The target is the bleomycin resistance protein from Pseudomonas.

Target sequence: MFKLNALVPELIVSDLQHSLYFYCDVLGFRVEYDRPEDQFAFLSFGNSQIMLEQDWHDDSPWRVGPLEPPYGRGINLSIECLDAQALVCALEKAGWPVRRPVEEHWYRSNDRQFGQRNFLVLDPDGYLLRFAEEIGMK

Starting binder, a nanobody numbered sequentially along its chain: EVQLVESGGGQVETGGSLRLSCQASGSTSNIILMAWFRQRPGKEREFVATIITVPGITTYGSSVKGRFTISRDNAKSTVYLQMNSLKPEDTAVYYCYALGVWGFSWGQGTQVTVSS

All structures and binding effects described here are computed predictions, not laboratory measurements.

## Step 1: I57P

What happens to predicted binding if we go with I57P?

Result: It gets much weaker, so the starting design remains the reference. The binder's Ile57, in CDR2, rests against Tyr21 on a target helix. With proline, no reliable binding arrangement emerges. Proline restricts the backbone and might disturb the loop in this setting, but there are no new contacts from which to judge.

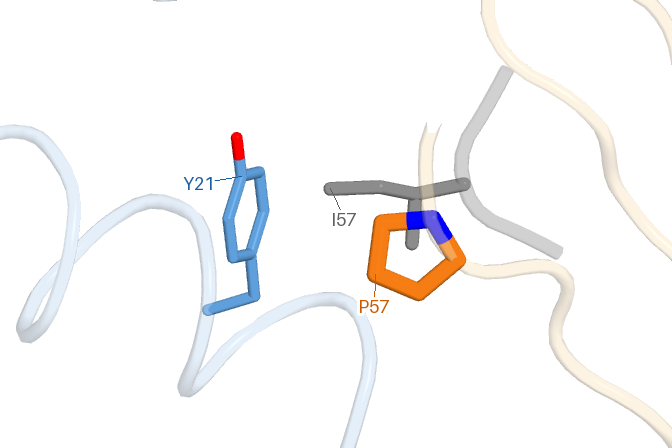
I57P near the target's Tyr21, overlaid on the earlier design's pose, with the old side chain gray, the new one orange and target residues blue. Only one of the repeated predictions is pictured each time, with dashes for its possible hydrogen bonds; the text goes by what most predictions agree on, which may be fewer bonds.

## Step 2: T50K

Is a colleague right to think that T50K is predicted to bind more poorly than the reference?

Result: Yes, and the change is dropped. Thr50 in the binder's CDR2 lies against the target's His18, whereas the lysine variant cannot be placed with confidence. A long, charged side chain may be hard to accommodate where a small one fits.

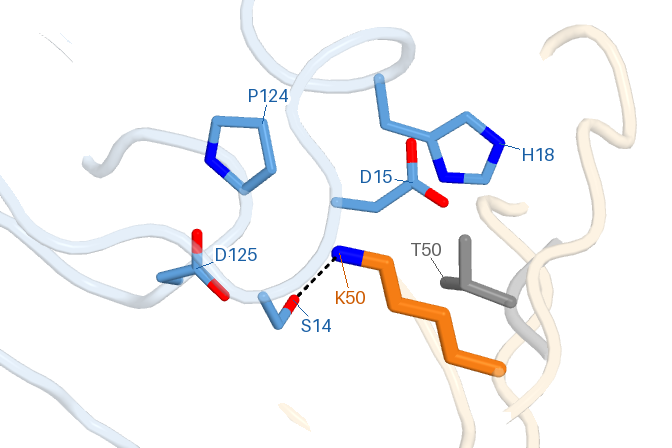
T50K with the target's Ser14, Asp15, His18, Pro124 and Asp125.

## Step 3: P55K

Is the P55K variant predicted to be worse at binding than the reference?

Result: No, it is better, and it becomes the reference. In the binder's CDR2, Pro55 only grazes the target's Tyr21 and Ala94. Lysine lies against Ala94 and hydrogen-bonds to the backbone of the target's Lys93, while the binder's Val101 gains contact with the target's Arg99. Lysine's reach and positive charge probably suit the backbone carbonyls exposed at the end of this helix.

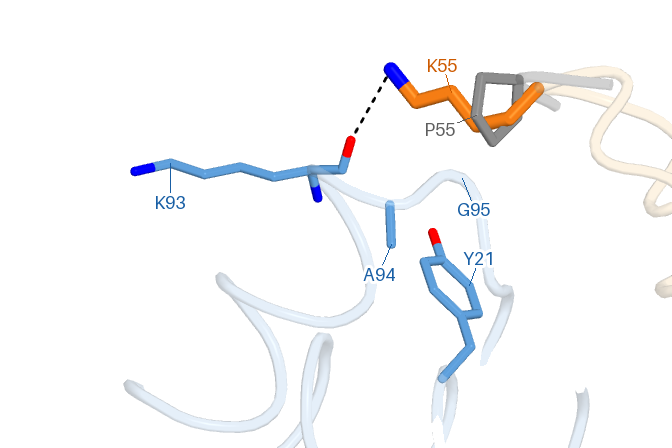
P55K with the target's Tyr21, Lys93, Ala94 and Gly95.

## Step 4: F104L

Does F104L bring about stronger predicted binding than that of the reference?

Result: No, binding weakens, so Phe104 stays. This CDR3 residue of the binder sits against the target's Pro70, and leucine touches both Pro69 and Pro70. Some contacts form elsewhere, including two hydrogen bonds, but the binder's Ile32, Leu99 and Val101 lose touch with the target's Leu122, Gly126 and Arg99, respectively. Aromatic rings stack well on proline, which may matter more here than reaching an extra neighbor.

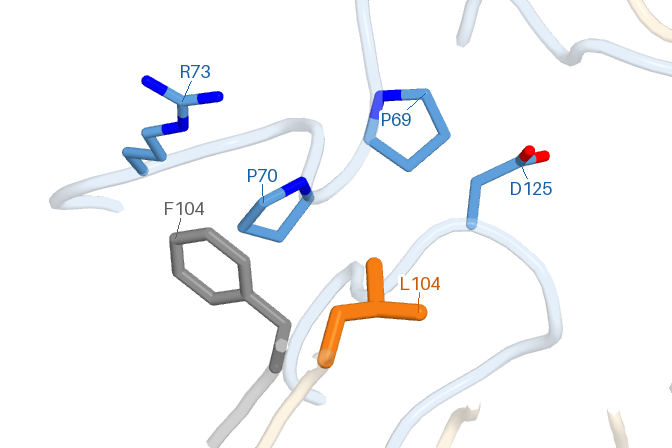
F104L with the target's Pro69, Pro70, Arg73 and Asp125.

## Step 5: I52H+L99Q+F104E

Does I52H+L99Q+F104E confer improved recognition of the target in the prediction?

Result: No, recognition worsens greatly, and none of these changes is kept. In the reference, Ile52 in CDR2 nestles against the target's His18, Tyr21 and Trp96. In CDR3, Leu99 covers the target's Gly126, and Phe104 its Pro70. The variant has no dependable bound structure. Making three hydrophobic contacts polar is a plausible cause, though no single change can be blamed.

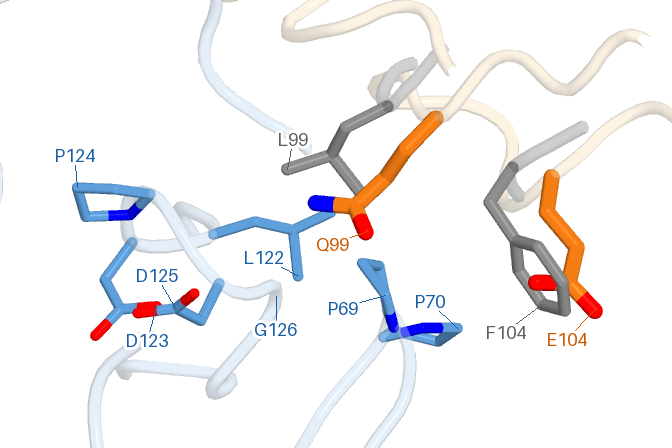
L99Q+F104E with the target's Pro69, Pro70 and Leu122 through Gly126.

## Step 6: K55D

Please excuse the basic question, but what does K55D do to predicted affinity?

Result: It reduces it, so the binder keeps Lys55. Aspartate forms a hydrogen bond to the target's Tyr21 but gives up lysine's bond to the Lys93 backbone and its contact with Ala94. The binder's Glu44 also picks up the target's Pro66. A short, negative side chain seems a poorer match for the carbonyl-rich end of the helix.

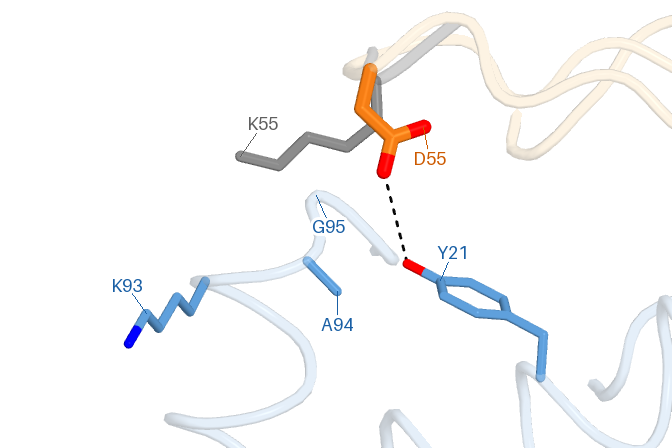
K55D with the target's Tyr21, Lys93, Ala94 and Gly95.

## Step 7: Y97H

What happens to modelled binding if we choose Y97H?

Result: It gets weaker, and the reference stands. The binder's Tyr97, at the base of CDR3, presses on the target's Pro69, which histidine hardly reaches. The binder's Trp106 also loses contact with the target's Glu68. The smaller, more polar ring probably covers this proline-rich loop less well.

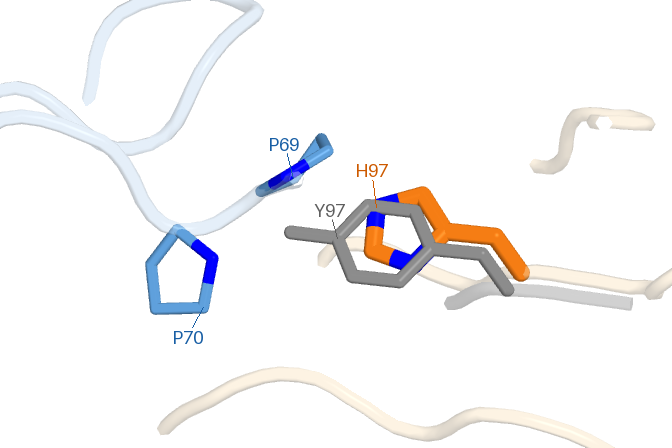
Y97H with the target's Pro69 and Pro70.

## Step 8: L33M+V101L+F104Q

Is it true, as a colleague thinks, that L33M+V101L+F104Q is expected to bind more poorly than the reference?

Result: Yes, far more poorly, so all three are discarded. The binder's Leu33, in CDR1, touches the target's Pro124. Its Val101, in CDR3, lies along the target's Pro97, Val98 and Arg99, with a backbone hydrogen bond to Arg99, and its Phe104 meets Pro70. The variant cannot be positioned reliably. Losing the aromatic ring may contribute, but the three effects cannot be separated.

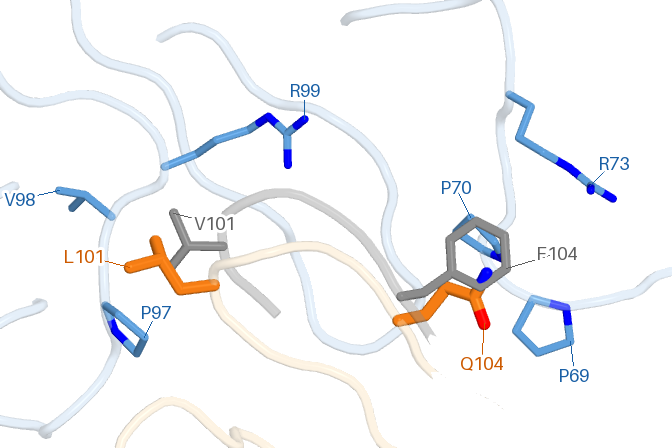
V101L+F104Q with the target's Pro69, Pro70, Arg73, Pro97, Val98 and Arg99.

## Step 9: I32R

Is the I32R variant worse than the reference in predicted binding?

Result: Yes, much worse, and Ile32 stays. This CDR1 residue of the binder fits against a hydrophobic patch made by the target's Trp96, Pro97 and Leu122. Arginine yields no trustworthy arrangement of the complex, possibly because it brings both length and charge to a surface suited to a compact, nonpolar group.

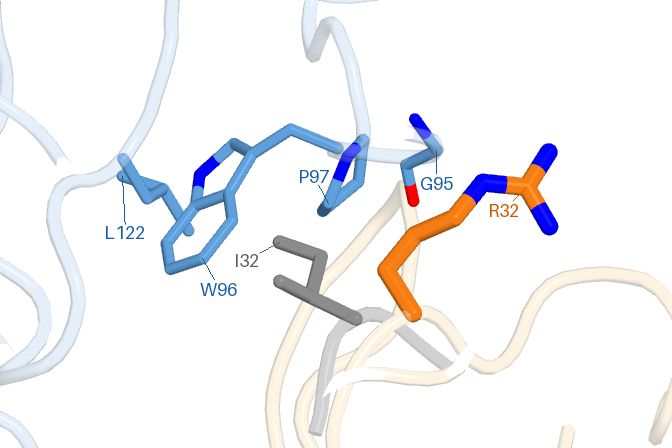
I32R with the target's Gly95, Trp96, Pro97 and Leu122.

## Step 10: F104W

Does F104W bring about stronger computed binding than that of the reference?

Result: Yes, stronger binding results, and this variant is the new reference. Tryptophan keeps phenylalanine's contact with the target's Pro70 and extends to its Arg73. The binder's Trp106 also gains a hydrogen bond to the target's Glu68. Taken with the setback from leucine, this suggests that a broad aromatic face suits the site.

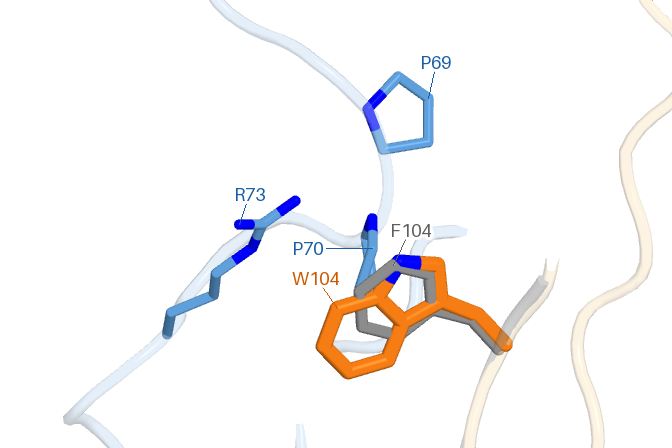
F104W with the target's Pro69, Pro70 and Arg73.

## Step 11: V54I+I57P+W102Y

Does V54I+I57P+W102Y confer improved recognition in the model?

Result: Yes, recognition improves, and all three changes enter the reference. In the binder's CDR2, Ile54 touches the target's Gly95 as valine does, and Pro57 retains the contact with Tyr21. In CDR3, Tyr102 only brushes the target's Arg99, which tryptophan lies against. These contacts do not explain the gain, and no one change can take the credit. I57P does badly alone in step 1, so its effect appears to depend on the surrounding sequence.

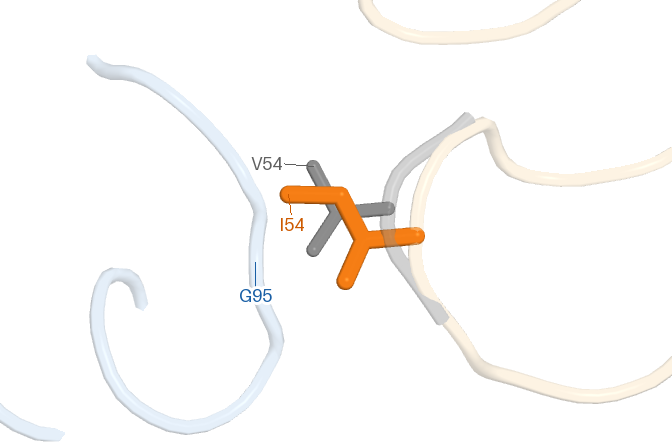
V54I with the target's Gly95.

## Step 12: L33W

A basic question: what does L33W do to expected affinity for the target?

Result: It reduces it sharply, so Leu33 is retained. Leucine touches only the target's Pro124, while tryptophan adds His18, Trp96 and a hydrogen bond to the Pro124 backbone. However, the binder's Lys55 loses its hold on the target's Lys93 and Ala94, and its Trp104 leaves Arg73. The bulky ring may gain local contacts by shifting the binder away from others.

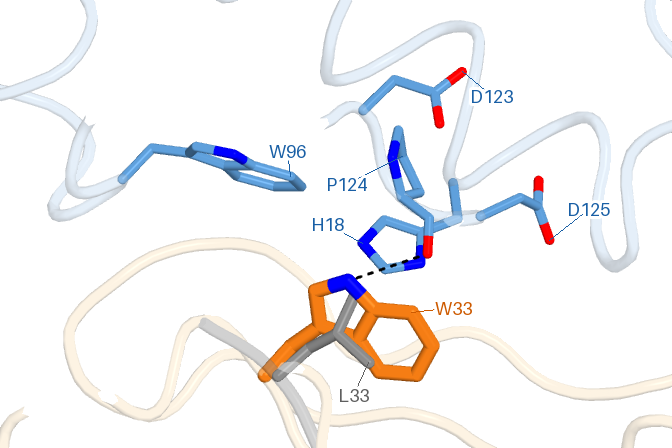
L33W with the target's His18, Trp96, Asp123, Pro124 and Asp125.

## Step 13: V101W

What happens to computed binding if we go with V101W?

Result: It gets much weaker, and the change is set aside. Tryptophan preserves valine's contact with the target's Pro97 and the backbone bond to Arg99, but packs against Val98 instead of Arg99. Elsewhere, the binder's Phe47 gains the target's Ser14, and its Ile52 loses Tyr21. Extra bulk may tilt the binder, though these modest shifts do not fully explain so large a drop.

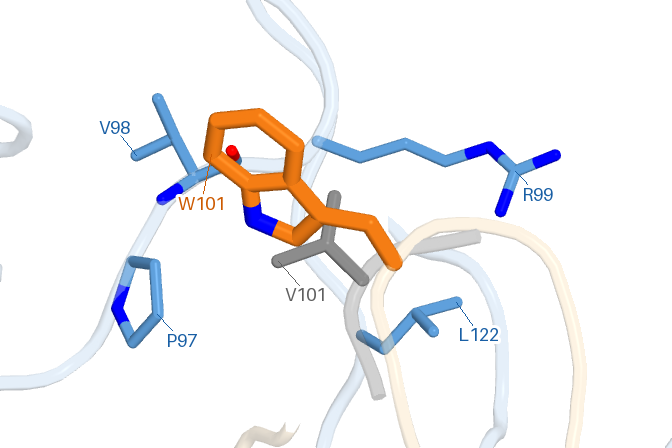
V101W with the target's Pro97, Val98, Arg99 and Leu122.

## Step 14: L99R

Would you agree with a colleague that L99R is predicted to bind more poorly than the reference?

Result: Yes, by a wide margin, so the binder keeps Leu99. Leucine lies over the target's Gly126, and with arginine no convincing bound structure is found. Glycine leaves a shallow surface that a nonpolar side chain can cover closely. Burying a charge there may be costly, even with aspartates nearby on the target.

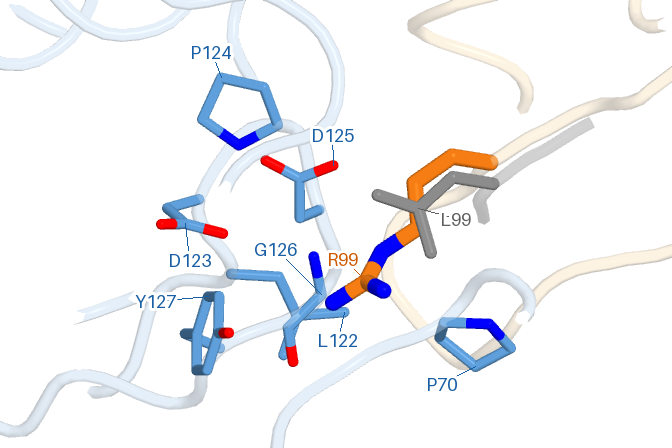
L99R, overlaid on the earlier design's pose, with the target's Pro70 and Leu122 through Tyr127.

## Step 15: T53I

Is the T53I variant modelled as a worse binder than the reference?

Result: No, it is better, and it takes over as the reference. Neither threonine nor isoleucine at this CDR2 position makes a lasting contact with the target. The gains appear elsewhere, with the binder's Phe47 meeting the target's Ser14 and its Val101 meeting Val98. The effect is probably indirect, perhaps through the shape of the loop.

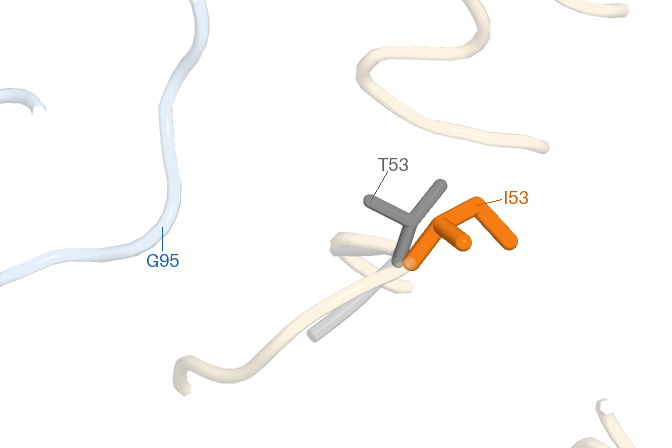
T53I with the target's Gly95.

## Step 16: G56W

Does G56W bring about stronger predicted binding than the reference shows?

Result: No, binding weakens greatly, and Gly56 stays. In the binder's CDR2, glycine scarcely meets the target's Tyr21. Tryptophan reaches the target's His18, Tyr21, Phe22, Val26, Ala94 and Trp96, and hydrogen-bonds to the Ala94 backbone. Yet the binder's Thr50 loses His18 and its Lys55 loses Ala94. The loop may need glycine's flexibility, or the large ring may wedge its neighbors away.

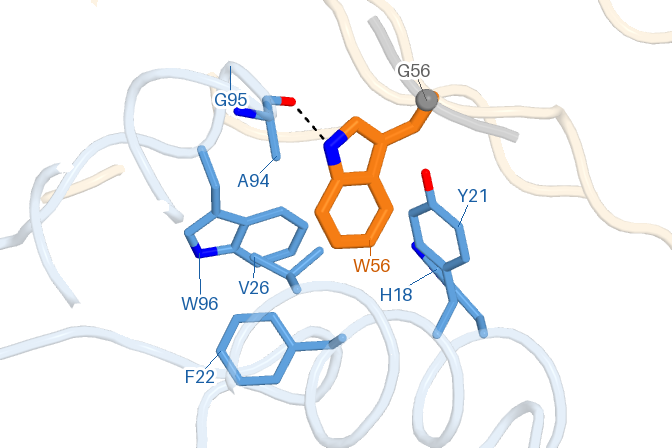
G56W with the target's His18, Tyr21, Phe22, Val26, Ala94, Gly95 and Trp96.

## Step 17: I32V

Does I32V confer improved predicted recognition of the target?

Result: No, recognition worsens, so Ile32 remains. Valine still touches the target's Trp96 and Pro97 but no longer reaches Leu122, and the binder's Val101 loses contact with the target's Arg99. Being one carbon smaller, valine probably leaves the hydrophobic patch underfilled.

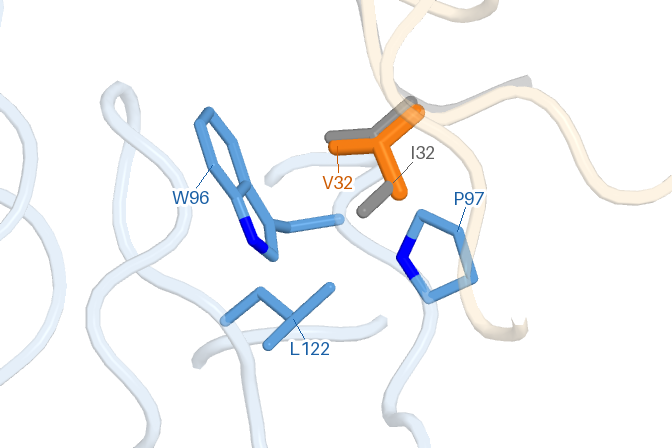
I32V with the target's Trp96, Pro97 and Leu122.

## What the predictions favor

The best design overall comes from step 15 and carries T53I+V54I+P55K+I57P+W102Y+F104W. Its interface is modelled with confidence, and it is predicted to bind far better than the starting design.

Final sequence: EVQLVESGGGQVETGGSLRLSCQASGSTSNIILMAWFRQRPGKEREFVATIIIIKGPTTYGSSVKGRFTISRDNAKSTVYLQMNSLKPEDTAVYYCYALGVYGWSWGQGTQVTVSS

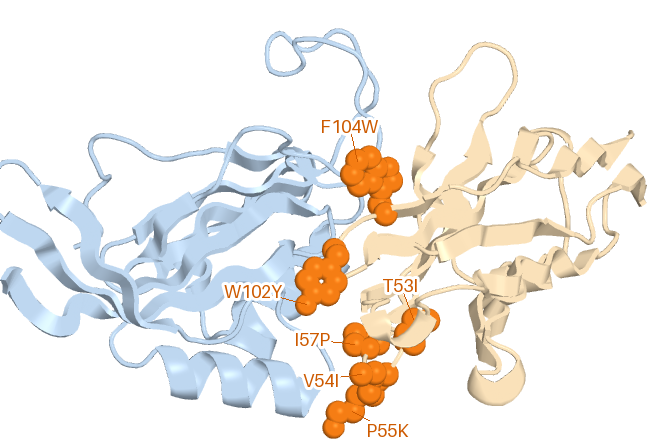
The whole final complex, with the target pale blue, the binder pale orange and side chains that differ from the start as orange spheres.

The predictions favor a hydrophobic center built from medium-sized side chains. The binder's Ile32 covers the target's Trp96, Pro97 and Leu122, its Leu33 meets Pro124, and its Ile52 sits against His18, Tyr21 and Trp96. The binder's Leu99 covers the target's Leu122 and Gly126, while its Val101 follows Pro97 through Arg99.

The target's Pro69 and Pro70 favor large aromatics, supplied by the binder's Tyr97, Trp104 and Trp106. Polar contacts surround this center. The binder's Lys55 bonds to the target's Lys93 backbone, and its Thr59 to Asp15. Its framework residues Glu44 and Arg45, not varied here, form salt bridges with the target's Arg63 and Glu68. Isoleucine at binder position 53 seems to help indirectly, while proline at 57 is favored only alongside other changes.

At the binder's positions, the predictions argue against long, positive side chains at 32, 50 and 99, aspartate at 55, and smaller residues at 32, 97 and 104. They also disfavor tryptophan at 33, 56 and 101, where the new contacts come with losses elsewhere in the interface.